# Reading a minibinder interface on a bacterial pyrophosphokinase

The starting design was an 87-residue minibinder, made of four helices and two strands, set against bacterial 2-amino-4-hydroxy-6-hydroxymethyldihydropteridine pyrophosphokinase.

Target sequence: MGKRVYLGLGSNLGNKEQIIKKAIDRIGERVGTVAAVSSFYKTEPWGYQSVHTFCNAAIAVDTDLSPEEVLLAVQAIERELGSKNHRKSDGSYADRLIDIDLLDYDGEVVDSYALVLPHPYMHKRTFVMEPLAEIAPQWRHPVLGKTAAEILAGLHA

Starting binder sequence: SFVEKVEEILEKILELLKEYDEKGEYDEELDDKIYENIERLIELLRKDKNFKEARKIFKELDKKGIQFFFYGKSMGFEELLDMVKAE

A model of the two together, with the target as the first chain:
């Protein structure tokens, strides 16, 4: 029986859209069937300062993996696409080119050492809620009791 | 004031984030400077502990979608504040 999962994706360097598309392909191979993909969103300039650091998207995936297995798979994809390819001069790894956040797993509420679901900051983040509300406006946050559309409207207020 | 100090550090962070975005590729020196200024912000928060005023500023940045990588994970400024507060 498949479980509906929502993932947030962000990329800050290089060809950001291509990196996100590559991550989505890997998710389709390792996590499950990608049921929806949002548009790609760029950070809007903040007033008198213009900062365009990330491109963001959200996707819906139907999976047979557990929440922990999804987390491990997306972490492996992040490493493959990002930090492994950029070694600093001191031998450490540079920051990632891609970030994949587990937002929601079938409405489950998890509060463990390794994993907190729904994502504890998703409802405060326009860069999450805009793409999520595009693909799933009626998705209901299991703790807040609000839909994605309602949460996004509150952020804009 | 605390607010002025926070805004000064934030202005530097935002300037560096813009420079990095314009460069478009990995740059160790820019990455280190961004990390350095985030640490300056953390130290100011540790010393002053004016979390209510900081949160007001940080909420506005997060609402505009401003985000950064720190220790391999993307985050917004409210998450950074919560990390410091939880110490």

All structures and changes in binding described here were predicted, and none was measured.

The binder's first helix lay along the target's Leu13, Lys16, Trp46, His52 and Thr53. Its second helix paired Asp31 and Asp32 with target Lys88, and its third rested against target Trp46. The binder's strands met the target around Phe54 and Asp99, while its fourth helix faced target Tyr121, Lys124 and Arg125. Each mutant carried a single substitution in the running best, which at first was this starting design.

## 1. L17F

L17F left predicted binding about the same. In the first helix, binder Leu17 had only grazed target Thr53. Phenylalanine settled against that residue, but binder Asp21 lost its own packing there, so the ring may simply have traded one contact for another. The starting design remained the running best.

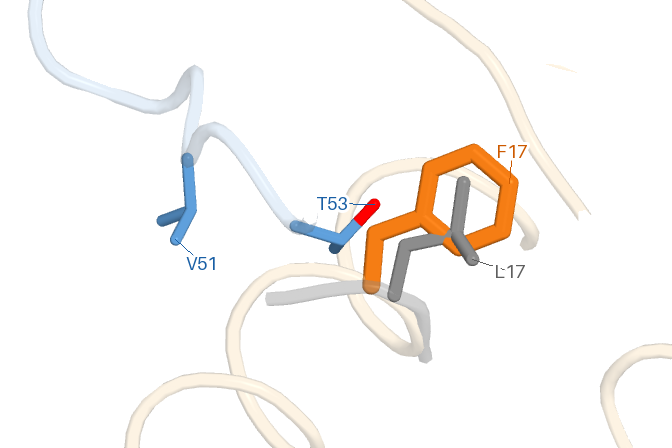
L17F is shown near target Val51 and Thr53, with the old side chain in gray, the new one in orange and target residues in blue. These views use one predicted model apiece and draw its polar contacts as dashes; only those that persist from model to model count as bonds in the text.

## 2. G76L

G76L gave a predicted gain. Binder Gly76, in a loop, had scarcely reached target Arg125, whereas leucine lay against both Arg125 and Phe127. An aromatic ring and the hydrocarbon stretch of an arginine offer good surfaces for a nonpolar side chain, which probably explains the gain. Binder Ser74 also acquired backbone hydrogen bonds to target Asp99 and Arg125, although binder Leu61, Lys63 and Gly65 lost contacts. This mutant became the running best.

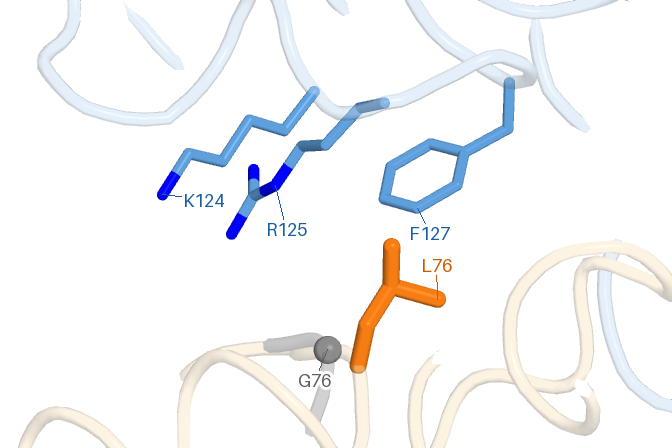
G76L is shown with target Lys124, Arg125 and Phe127.

## 3. D82R

D82R was predicted to impair binding severely. In the running best, Asp82 of the fourth helix formed a salt bridge with target Lys124. The mutant could not be placed reliably, so its contacts were unknown. Reversing the charge plausibly turned attraction into repulsion, and Asp82 was retained.

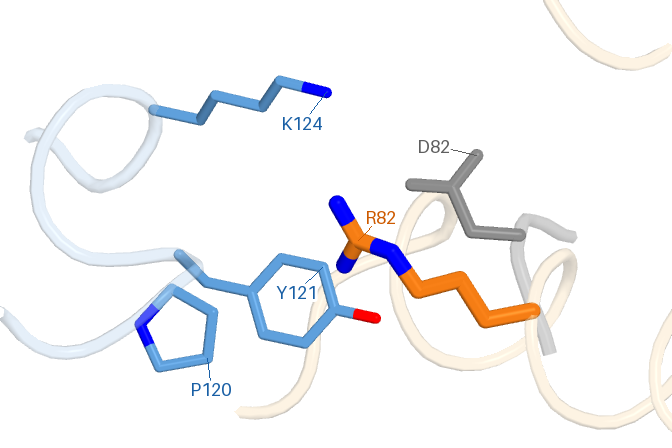
D82R is laid onto the earlier design's pose, beside target Pro120, Tyr121 and Lys124.

## 4. E79Y

E79Y brought a large predicted loss. Binder Glu79, also in the fourth helix, had rested against target Tyr121 while forming a salt bridge with Arg125. No dependable binding arrangement emerged with tyrosine. A bulky neutral ring cannot replace that charge pair and may also have crowded the site. The substitution was discarded.

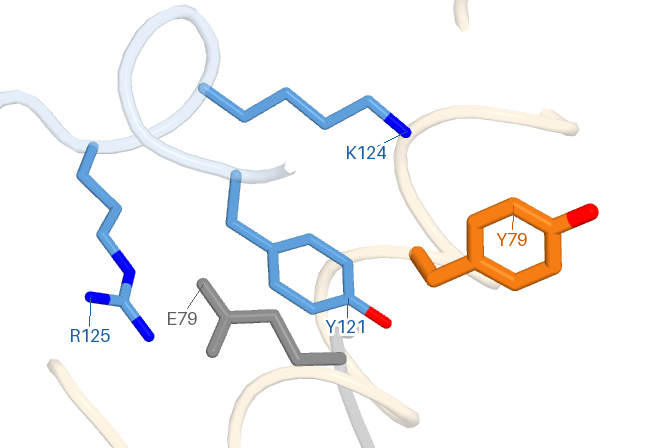
E79Y is laid onto the earlier design's pose, beside target Tyr121, Lys124 and Arg125.

## 5. L76D

The L76D mutant underperformed in silico. It gave up the leucine that lay against target Arg125 and Phe127, and its position on the target became uncertain. An acid might seem suited to a neighboring arginine, but leucine had now beaten both glycine and aspartate, suggesting that nonpolar coverage mattered more here. Leu76 stayed.

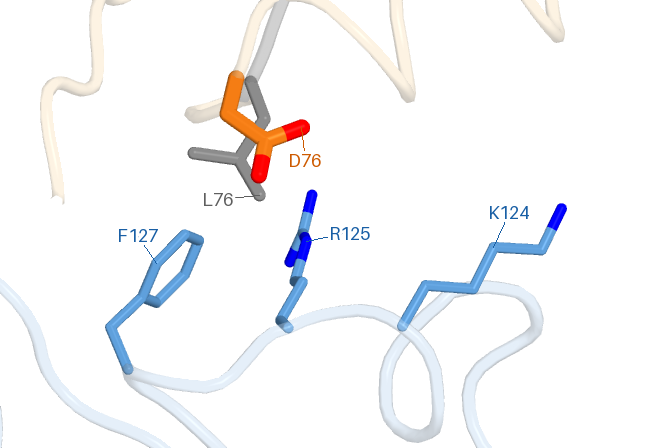
L76D is shown with target Lys124, Arg125 and Phe127.

## 6. D21R

With D21R, the design was expected to be a weaker binder. Asp21, in the first helix, had formed a salt bridge with target Lys16 and touched His52 and Thr53. Arginine kept only the Thr53 contact, and binder Lys18 came away from target Val51. A long, positive side chain probably fitted poorly so near a lysine. The running best was unchanged.

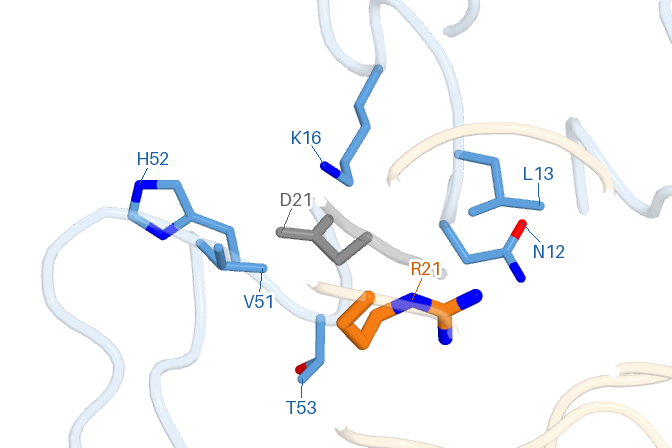
D21R is shown with target Asn12, Leu13, Lys16, Val51, His52 and Thr53.

## 7. F69M

F69M was predicted to improve binding. Phe69, on the binder's first strand, had contacted target Asn12, Phe54, Arg96 and Asp99. Methionine kept just Phe54 and Asp99, and binder Lys18 lost its contact with target Val51. These contacts did not explain the gain, though a flexible nonpolar chain may have fitted more easily than a rigid ring. Met69 was carried forward.

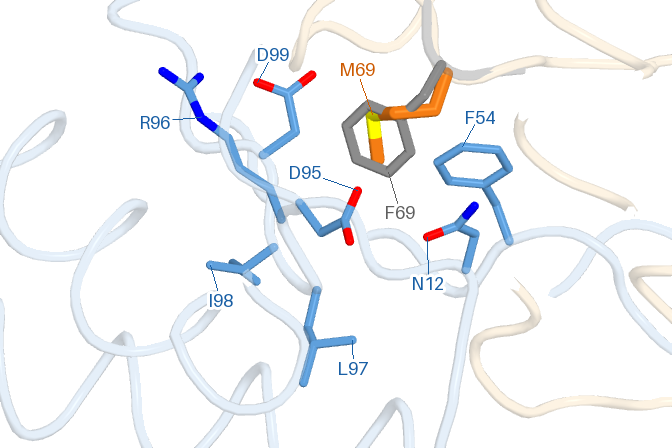
F69M is shown with target Asn12, Phe54, Asp95, Arg96, Leu97, Ile98 and Asp99.

## 8. L17F

Tried on the updated running best, L17F made no appreciable predicted difference. Binder Leu17 now lay against target Trp46, while phenylalanine found no consistent partner. Neighboring binder residues Lys18 and Asp21 lost some packing, and gains elsewhere, including a salt bridge from binder Asp31 to target Lys88, may have compensated. Leucine was kept.

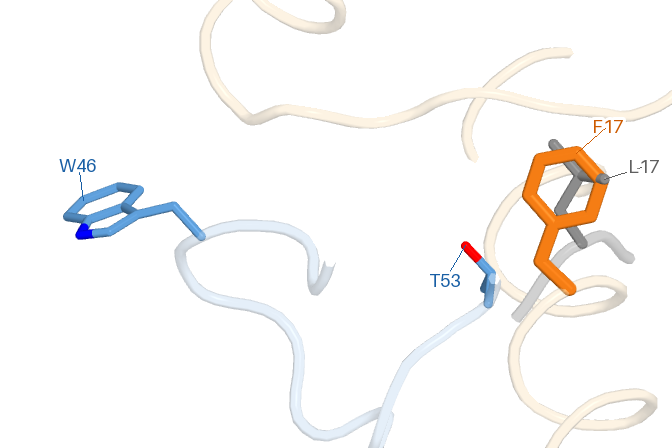
L17F is shown with target Trp46 and Thr53.

## 9. Y71M

Y71M was neutral in silico. Tyr71, in the loop between the binder's strands, had no lasting contact with the target, and methionine merely brushed target Tyr93. The position seemed too peripheral for this exchange to matter, and it was not adopted.

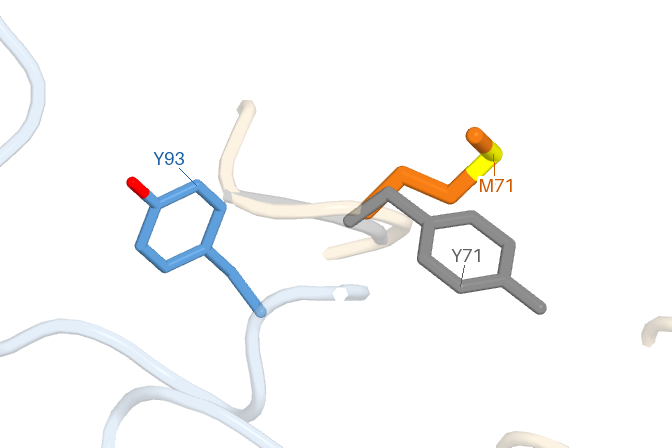
Y71M is shown with target Tyr93.

## 10. D21N

Predicted binding held steady with D21N. Asparagine preserved the packing of binder Asp21 against target Val51, His52 and Thr53, but lost the salt bridge to Lys16 and a hydrogen bond to the Thr53 backbone. Contacts gained elsewhere may have offset this. Taken with D21R, the result suggested that negative charge was dispensable here, while added length or positive charge was costly. Asp21 remained.

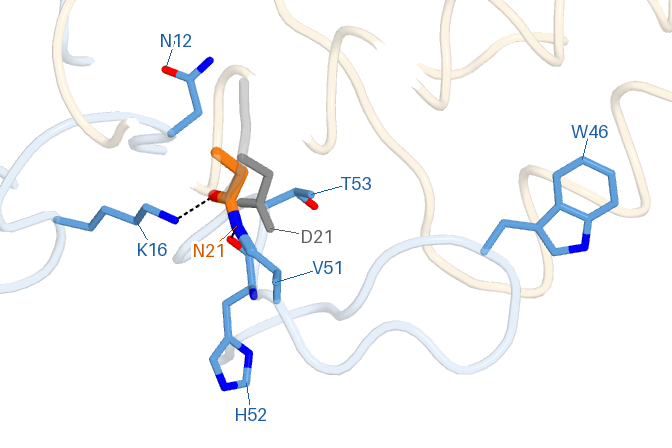
D21N is shown with target Asn12, Lys16, Trp46, Val51, His52 and Thr53.

## 11. G24N

The G24N mutant outperformed the running best in silico. Gly24, in the loop after the binder's first helix, already shared a backbone hydrogen bond with target Gly14. Asparagine kept it, nestled against Gly14 and added a side-chain hydrogen bond to its backbone. A glycine leaves its main chain accessible, which likely suited the small amide. The gain came even though binder Asp21 lost its links to target Lys16 and His52, and Asn24 was kept.

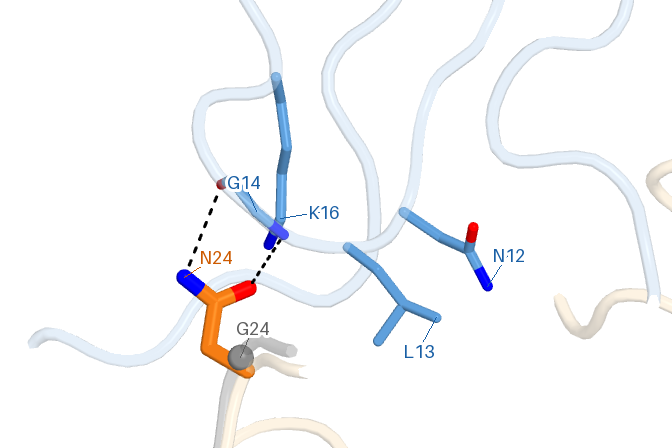
G24N is shown with target Asn12, Leu13, Gly14 and Lys16.

## 12. Y20F

Y20F produced neither a predicted gain nor a loss. Binder Tyr20, in the first helix, lay against target Leu13. Phenylalanine did likewise and also reached Arg96, while the backbone-to-backbone hydrogen bond between binder Asn24 and target Gly14 disappeared. The tyrosine hydroxyl seemed inessential, but removing it offered no advantage, so Tyr20 stayed.

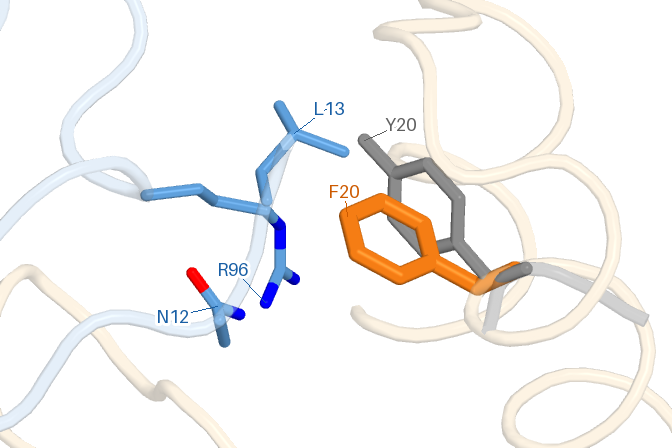
Y20F is shown with target Asn12, Leu13 and Arg96.

## 13. E22W

E22W had little effect on predicted binding. Glu22, in the binder's first helix, had only skimmed target Val51, and tryptophan made no persistent contact. Its large ring apparently had no surface to settle on, and the substitution was dropped.

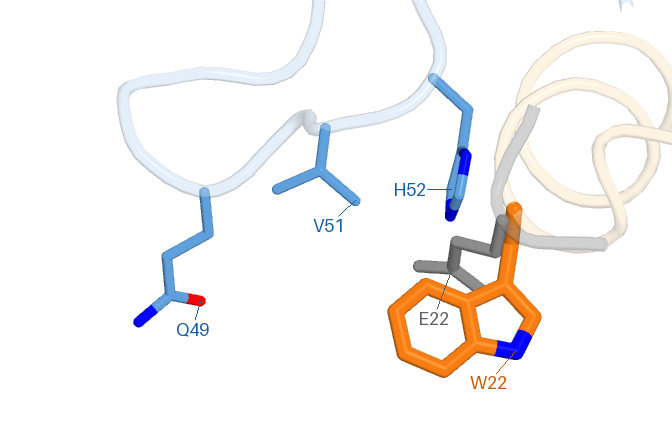
E22W is shown with target Gln49, Val51 and His52.

## 14. S74Q

S74Q yielded a predicted gain. Ser74, on the binder's second strand, had touched target Phe54 and hydrogen-bonded to Asp99. Glutamine gave up that side-chain bond for one to Asn56, lay against both Phe54 and Phe127, and preserved the backbone hydrogen bonds to Asp99 and Arg125. Its extra length probably let it cover aromatic surface while reaching a polar partner. Meanwhile, the binder's first helix exchanged contacts with target Trp46 for contacts with His52, which may also have contributed. This mutant became the running best.

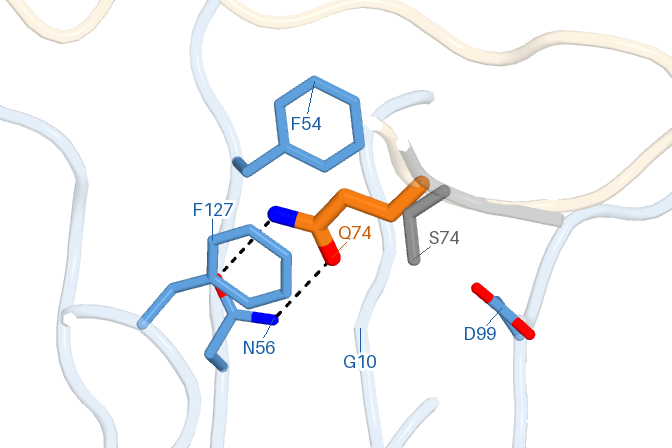
S74Q is shown with target Gly10, Phe54, Asn56, Asp99 and Phe127.

## 15. I66V

I66V left the prediction essentially unchanged. Ile66, in the loop after the binder's third helix, by now had no regular target partner, and the smaller valine only just reached target Tyr48 and Val51. The salt bridge from binder Asp31 to target Lys88 was lost without evident cost. Isoleucine was retained.

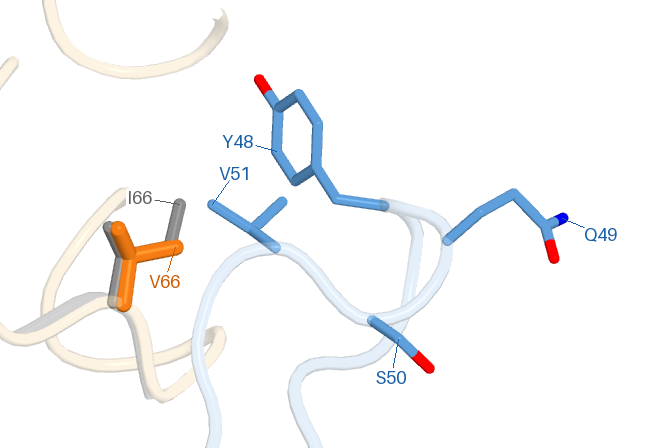
I66V is shown with target Tyr48, Gln49, Ser50 and Val51.

## The final design and what the target favored

The best design overall was G24N/F69M/S74Q/G76L. It showed a large predicted gain over the start, and its interface was modelled with confidence.

Final binder sequence: SFVEKVEEILEKILELLKEYDEKNEYDEELDDKIYENIERLIELLRKDKNFKEARKIFKELDKKGIQFMFYGKQMLFEELLDMVKAE

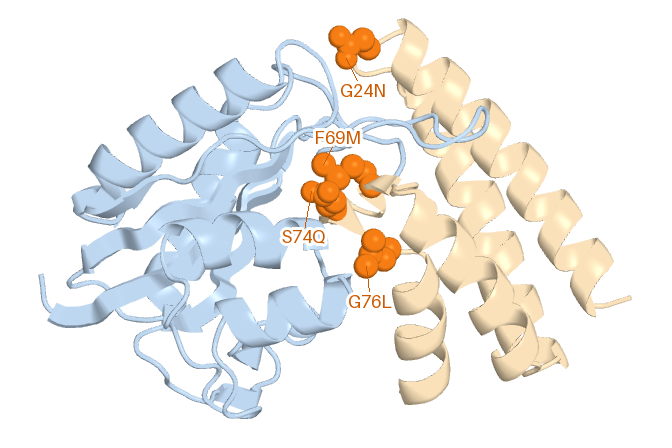
The whole final complex is shown with the target in pale blue, the binder in pale orange and the side chains that differ from the start as orange spheres.

The predictions favored covering target Phe54, Phe127 and Arg125 with medium-sized side chains: flexible methionine at binder position 69, nonpolar leucine at 76, and glutamine at 74, whose amide also reached target Asn56. At binder position 24 they favored a small amide able to bond to the backbone of target Gly14.

They also favored keeping the acids at binder positions 79 and 82, opposite target Arg125 and Lys124, where replacement caused the largest predicted losses. Other charge pairs joined binder Lys73 to target Glu78, Asp99 and Asp101, and binder Asp31 and Asp32 to target Lys88, but those positions were never substituted. Binder position 21 accepted either aspartate or asparagine, and position 20 either tyrosine or phenylalanine.

The predictions argued against arginine at binder positions 21 and 82, each near a target lysine, against tyrosine at 79, and against aspartate in place of the leucine at 76. Larger rings at 17 and 22 and nonpolar replacements at 66 and 71 brought no predicted benefit.